Student: The target is a bacterial DUF503 domain-containing protein: MVLGICHLTIEMPEAHSLKEKRRVVRSLTERVRARFNVSIAEVADQDSWQVATVAFVCLSNSSRHVDDTMQTVIRFIEGNLQAGYLADVATEVMHLD

The starting binder is: LKISEKALLDLHDEYVSVLSKYGLKGNAVTREDAEKVYKKGPIFDIDLALAIMFISMRLKLKAKGVKNYQEIVADFKEKIVEAFENS

Structure prediction before any mutation:
């Protein structure tokens, strides 16, 4: 089994409120859950107006499938941000036996 | 392929222990969350719970300015892998 972990830092310098940030993040995570077999959540910076840290995980027997899924989800997120930009992306892969 | 509830709780205890050495709280995944993973609480996937602990550790140690945070996080990753091997 292979566990892929990705975390993304989204900066929204023009966000006017925490409510606006939470709406952007909720919309994004709901759309990712609707399209991909991954678990996704906001994991840090919940109280910041201008920064969101989002993580998703993919579990598969295939290392190639994990890599392909992570890249596809990252590209989807980059193409579907309603506000802000993707400031950082970090991935980690764990081989679990 | 799953780890036992005991192995998950042991990993959570290590996560809290590592952060507490630097005066930090492991509050991204509570012990209650780790105990409820099989009952679909706020964190209902074992993989997501482990990922959040790992990411939270990395982010909190980096923000605190712990210079060897990458080594600390790599050690925790190895403990995750070992928990699956020994389950």
């Amino acid at each position: 089994m292979v566990l892929g972990i990705c975390h993304l830092t989204i900066e929204m310098p023009e966000a006017h409120s925490l409510k606006e940030k939470r709406r952007v993040v909720r919309s994004l995570t709901e759309r990712v859950r609707a399209r991909f077999n991954v678990s996704i959540a906001e994991v840090a910076d919940q109280d910041s107006w201008q920064v969101a840290t989002v993580a998703f995980v993919c579990l598969s027997n295939s290392s190639r499938h994990v890599d392909d899924t992570m890249q596809t989800v990252i590209r989807f997120i980059e193409g579907n941000l309603q506000a802000g930009y993707l400031a950082d992306v970090a991935t980690e892969v764990m081989h679990l036996d | 392929l799953k780890i036992s509830e005991k192995a998950l709780l042991d990993l959570h205890d290590e996560y809290v222990s590592v952060l507490s050495k630097y005066g930090l709280k492991g509050n991204a995944v509570t012990r209650e969350d780790a105990e409820k993973v099989y009952k679909k609480g706020p964190i209902f996937d074992i993989d997501l719970a482990l990922a959040i602990m790992f990411i939270s550790m990395r982010l909190k140690l980096k923000a605190k300015g712990v210079k060897n945070y990458q080594e600390i996080v790599a050690d925790f990753k190895e403990k995750i892998v070992e928990a699956f091997e020994n389950s």

Tutor: All structures and binding outcomes here are predictions, with no experiments behind them.

Student: Is Lys77Glu in the binder an improvement or a regression?

Tutor: A predicted regression. Lys77, on helix 4, forms a salt bridge with target Glu92, packs against Glu92 and Met94, and hydrogen-bonds to the Val93 backbone. With glutamate, the binder cannot be placed reliably. Losing the charge pairing is a plausible cause.

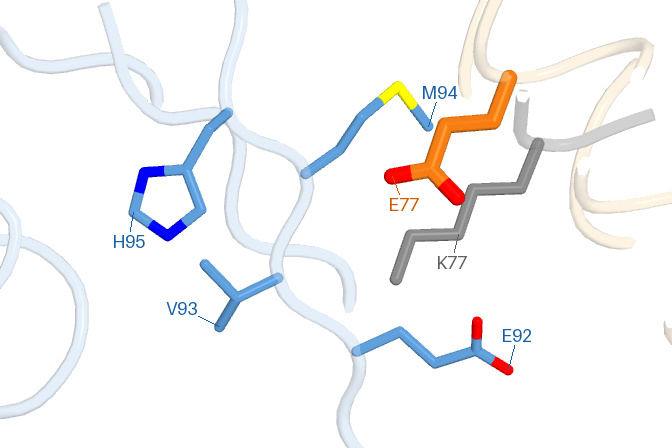
Lys77Glu, with the old side chain gray, the new one orange, and target Glu92, Val93, Met94 and His95 blue. Dashes in these pictures mark polar contacts in a single prediction; the text follows the consensus of the predictions, so the two can differ.

Student: What does Arg58Gln do to affinity?

Tutor: Nothing discernible in the predictions. At this helix 3 position, either side chain only grazes target His7. Binder Leu48 trades target Val57 for Ala41, and the starting design remains the baseline.

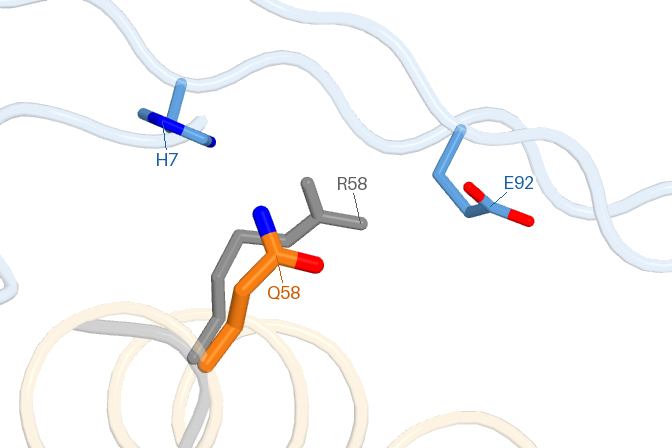
Arg58Gln beside target His7 and Glu92.

Student: How is binding affected by Phe54Ile?

Tutor: Very positively, as modelled, and this design becomes the baseline. On helix 3, phenylalanine lies against target Glu92 and Met94, whereas isoleucine keeps only Met94. Binder Lys77 also loses its hydrogen bond to target Val93. These losses don't explain the gain, though a smaller side chain may let the helix sit more comfortably on the target's strands.

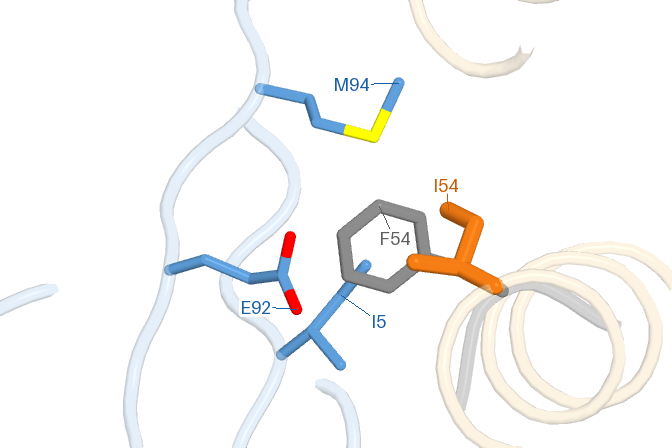
Phe54Ile with target Ile5, Glu92 and Met94.

Student: Should Arg58Tyr be considered a downgrade?

Tutor: Yes, a predicted downgrade. In the new baseline, Arg58 forms a salt bridge with target Glu92. Tyrosine rests against target His7 instead, and its rigid ring may be awkward to accommodate.

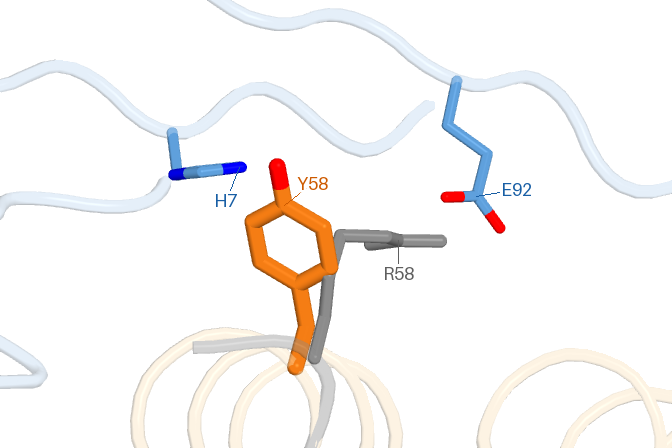
Arg58Tyr near target His7 and Glu92.

Student: Does Ile55Leu leave binding unchanged?

Tutor: No, computed binding drops sharply. Ile55, on helix 3, nestles against target Ile5 and His7, while the leucine design has no trustworthy placement. The two side chains are equal in size, which suggests that the position of the branch matters.

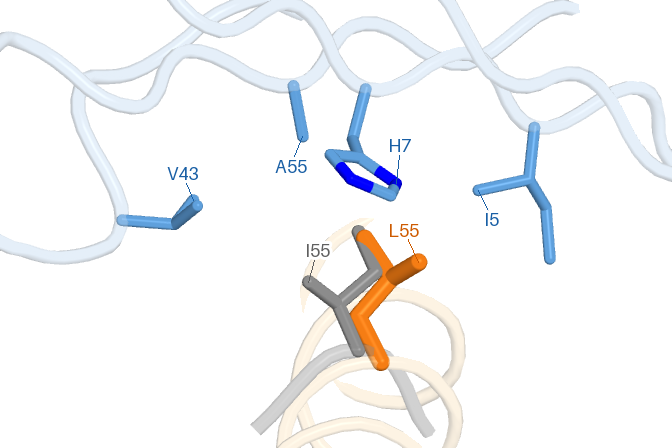
Ile55Leu among target Ile5, His7, Val43 and Ala55.

Student: Would Val81Asn disrupt binding?

Tutor: Yes, binding is expected to weaken. Both residues, on helix 4, merely brush target Met94, His95 and Leu96, so the contacts offer no explanation. Asparagine is polar and a poor helix former, and might unsettle the binder itself.

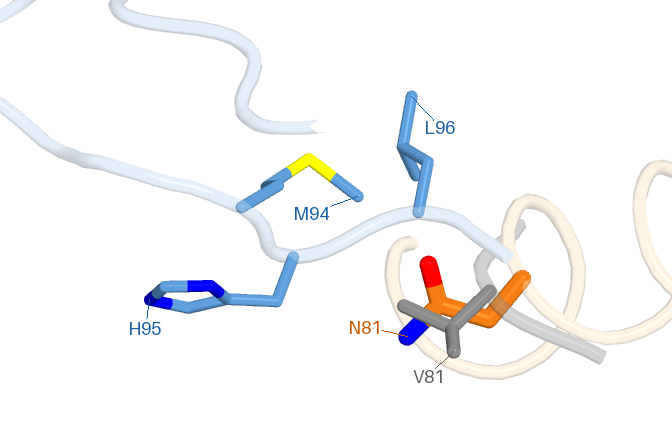
Val81Asn opposite target Met94, His95 and Leu96.

Student: Is Val81Asp better or worse than the baseline?

Tutor: Far worse, by prediction. Valine's light contact with that same target strand gives way to an uncertain binding arrangement. If the position is partly buried, a charge would cost more than a neutral amide, which fits both substitutions.

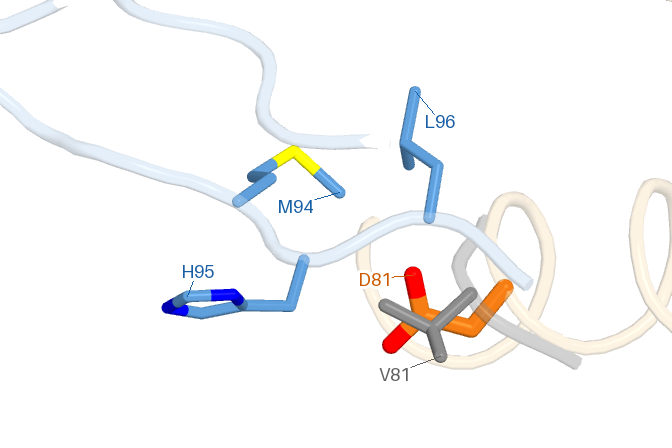
Val81Asp with target Met94, His95 and Leu96.

Student: What effect does Lys77His have on affinity?

Tutor: Predicted affinity falls steeply. Lysine pairs with target Glu92 and leans on Met94, but no dependable complex emerges with histidine. Being shorter and mostly uncharged, it probably cannot do both jobs.

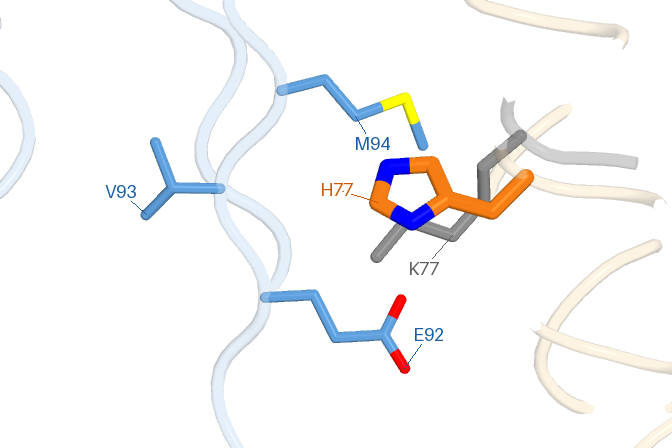
Lys77His beside target Glu92, Val93 and Met94.

Student: How does binding respond to Lys77Phe?

Tutor: Very negatively, as computed, and again the placement is unresolved. Phenylalanine could in principle cover target Met94, but has no charge to offer Glu92. All three replacements point to a need for a long, positive side chain, and Lys77 stays.

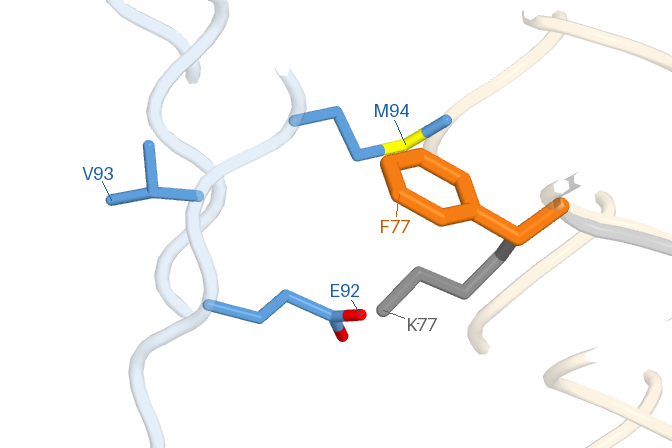
Lys77Phe laid onto the earlier design's pose, with target Glu92, Val93 and Met94.

Student: Is Asp45Asn a step down from the baseline?

Tutor: No, essentially a lateral move in predicted binding. Both side chains hydrogen-bond from helix 3 to target Ser39, so the charge seems dispensable. The baseline keeps aspartate.

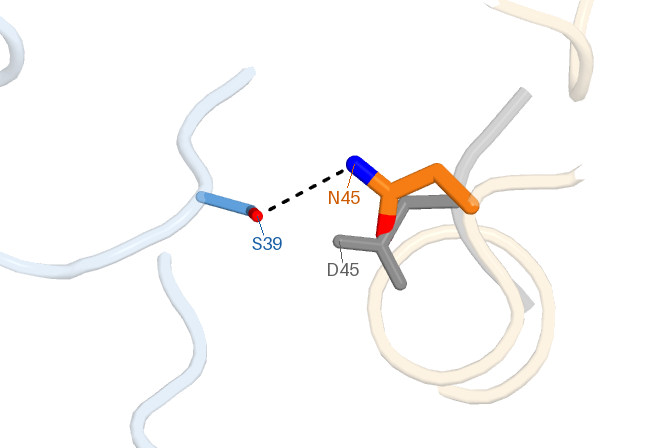
Asp45Asn next to target Ser39.

Student: Does binding stay the same with Arg58Lys?

Tutor: No, modelled binding goes down, so arginine remains. Lysine preserves the salt bridge with target Glu92, so the contacts don't account for the decline.

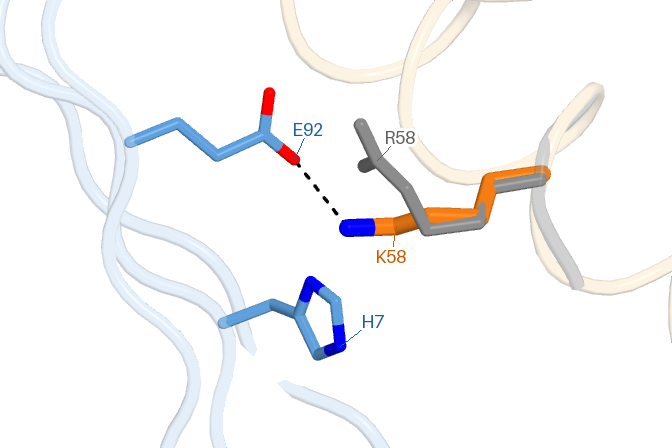
Arg58Lys with target His7 and Glu92.

Student: Would Phe44Met interfere with binding?

Tutor: No, it enhances predicted binding and joins Phe54Ile in the baseline. Phe44, on helix 3, has no consistent contact with the target, and methionine only skims target Ser39. That hardly explains the gain, although a flexible chain may fit more easily than a ring.

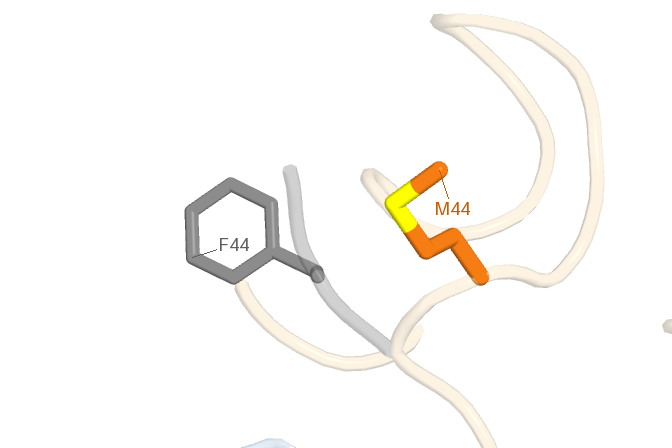
Phe44Met, with the old binder laid onto the new pose and no target residue close enough to draw.

Student: Is Ile55Val an improvement or a regression?

Tutor: A computed improvement, and it is carried forward. Valine keeps the contact with target His7 but gives up Ile5, while binder Leu48 loses target Val57. Unlike leucine, both valine and isoleucine branch at the beta carbon. The site seems to prefer that shape, perhaps with less crowding from the smaller version.

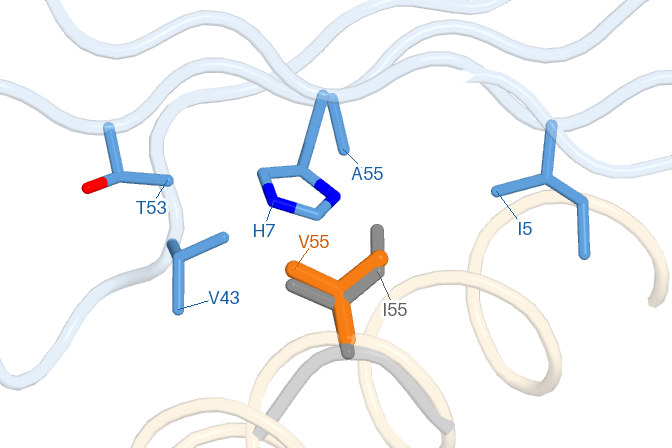
Ile55Val among target Ile5, His7, Val43, Thr53 and Ala55.

Student: How does affinity change with Leu59Gln?

Tutor: It is predicted to decrease greatly. Binder Leu59, on helix 3, packs against target Thr53, whereas glutamine hydrogen-bonds to target Asp45. Elsewhere, binder Asn27 bonds to the backbone of target Val43, binder Leu48 meets target Ala41, and binder Lys40 approaches target Arg33. Lost hydrophobic packing and those neighboring positive charges may outweigh the new bonds.

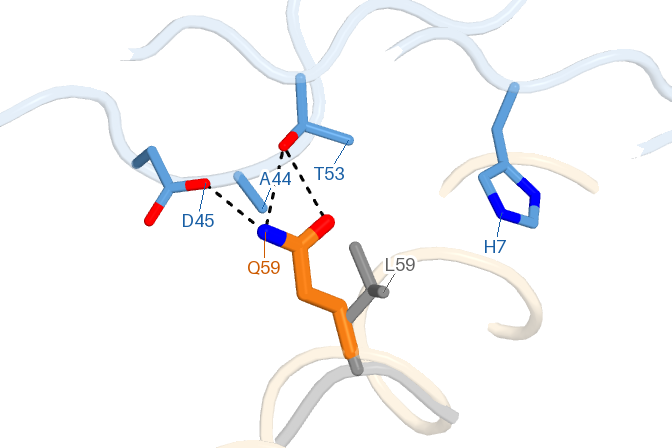
Leu59Gln with target His7, Ala44, Asp45 and Thr53.

Student: How is binding affected by Asp47Leu?

Tutor: Very positively in the predictions, making this the new baseline. On helix 3, aspartate sits against target Leu3 and Val57, and leucine against target Leu3 and Leu59. Binder Met44 now reaches target Val57, Cys58 and Leu59, though binder Ile54 loses target Met94. This hydrophobic patch probably suits leucine better than a carboxylate, which must shed water to lie there.

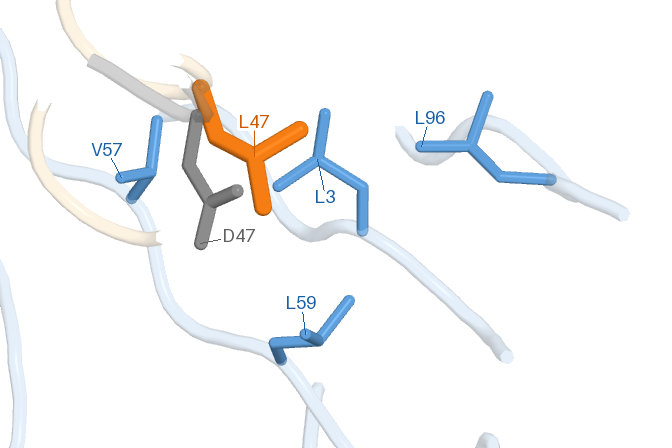
Asp47Leu with target Leu3, Val57, Leu59 and Leu96.

Student: Does Arg58Thr count as a downgrade?

Tutor: No, it is computed to be on par, and the baseline stands. Arginine's salt bridge with target Glu92 disappears, and threonine makes no lasting target contact. Since lysine keeps the bridge yet fares worse, that pairing seems not to decide the outcome here.

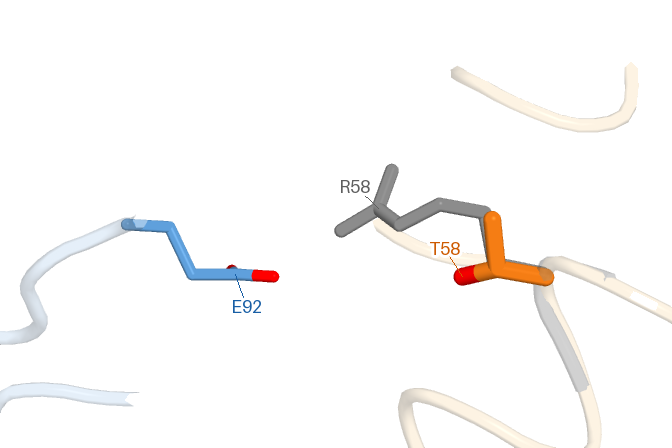
Arg58Thr near target Glu92.

Student: Does Ile80Arg leave binding as it is?

Tutor: No, predicted binding goes down. On helix 4, arginine retains isoleucine's packing against target Met94 and adds a hydrogen bond to the His95 backbone. Binder Leu47 gains target Leu96, and binder Leu50 and Ile54 gain Met94, while binder Leu1 loses target Leu59. The added contacts don't explain a decline, but placing a charge among hydrophobic residues might.

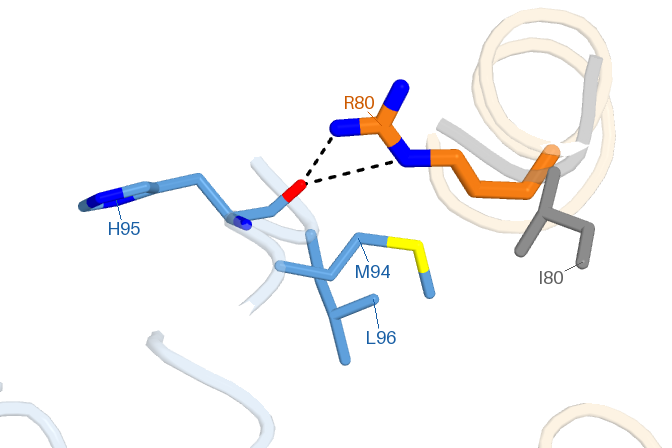
Ile80Arg beside target Met94, His95 and Leu96.

Student: Would Phe84Tyr disrupt binding?

Tutor: No, modelled binding looks undisturbed. Either ring, on helix 4, rests on target Leu96. The hydroxyl adds no apparent benefit, and phenylalanine stays.

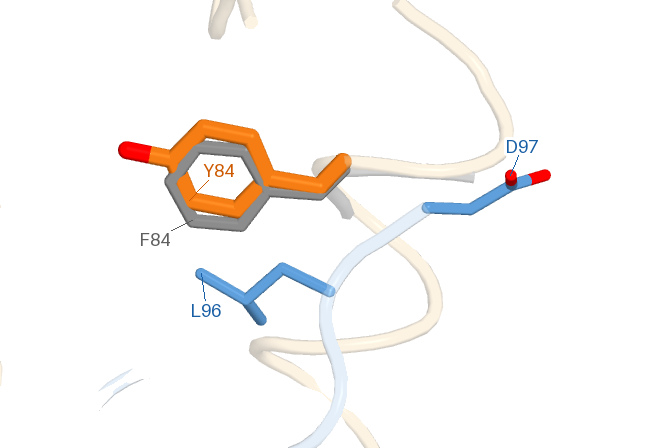
Phe84Tyr with target Leu96 and Asp97.

Student: Which design is best overall?

Tutor: Phe44Met + Asp47Leu + Phe54Ile + Ile55Val, which is predicted to bind far better than the start and has a confidently modelled interface. Its sequence is: LKISEKALLDLHDEYVSVLSKYGLKGNAVTREDAEKVYKKGPIMDILLALAIMIVSMRLKLKAKGVKNYQEIVADFKEKIVEAFENS

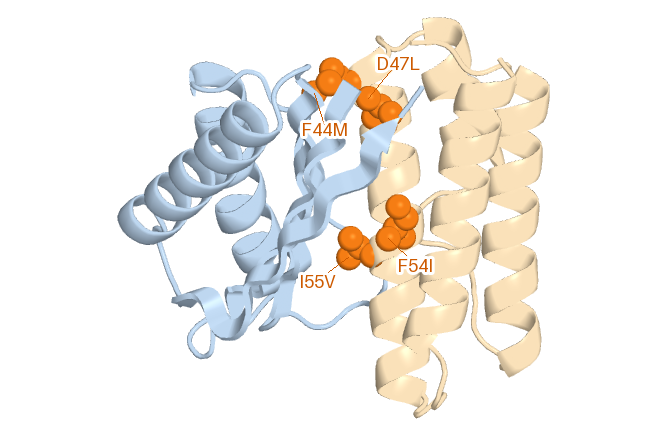
The final complex, with the target pale blue, the binder pale orange and the side chains that differ from the start as orange spheres.

Student: What does this target want from a binder?

Tutor: The predictions favor well-fitted hydrophobic side chains laid across its strands. On binder helix 3, Met44 and Leu47 cover the patch around target Leu3, Val57 and Leu59, with binder Leu48, Ala51 and Ile52 extending the packing. The same helix does better with isoleucine than phenylalanine at 54, and favors a small beta-branched residue at 55 and leucine at 59. On helix 4, the predictions favor Lys77 for pairing with target Glu92, hydrophobic residues at 80 and 81, and either phenylalanine or tyrosine at 84 against target Leu96.

Binder position 45 can bond to target Ser39 through aspartate or asparagine, and 58 tolerates glutamine or threonine. The predictions argue against replacing Lys77, putting leucine at 55, using tyrosine or lysine at 58, or introducing polar or charged side chains at 59, 80 or 81, even where they add a hydrogen bond.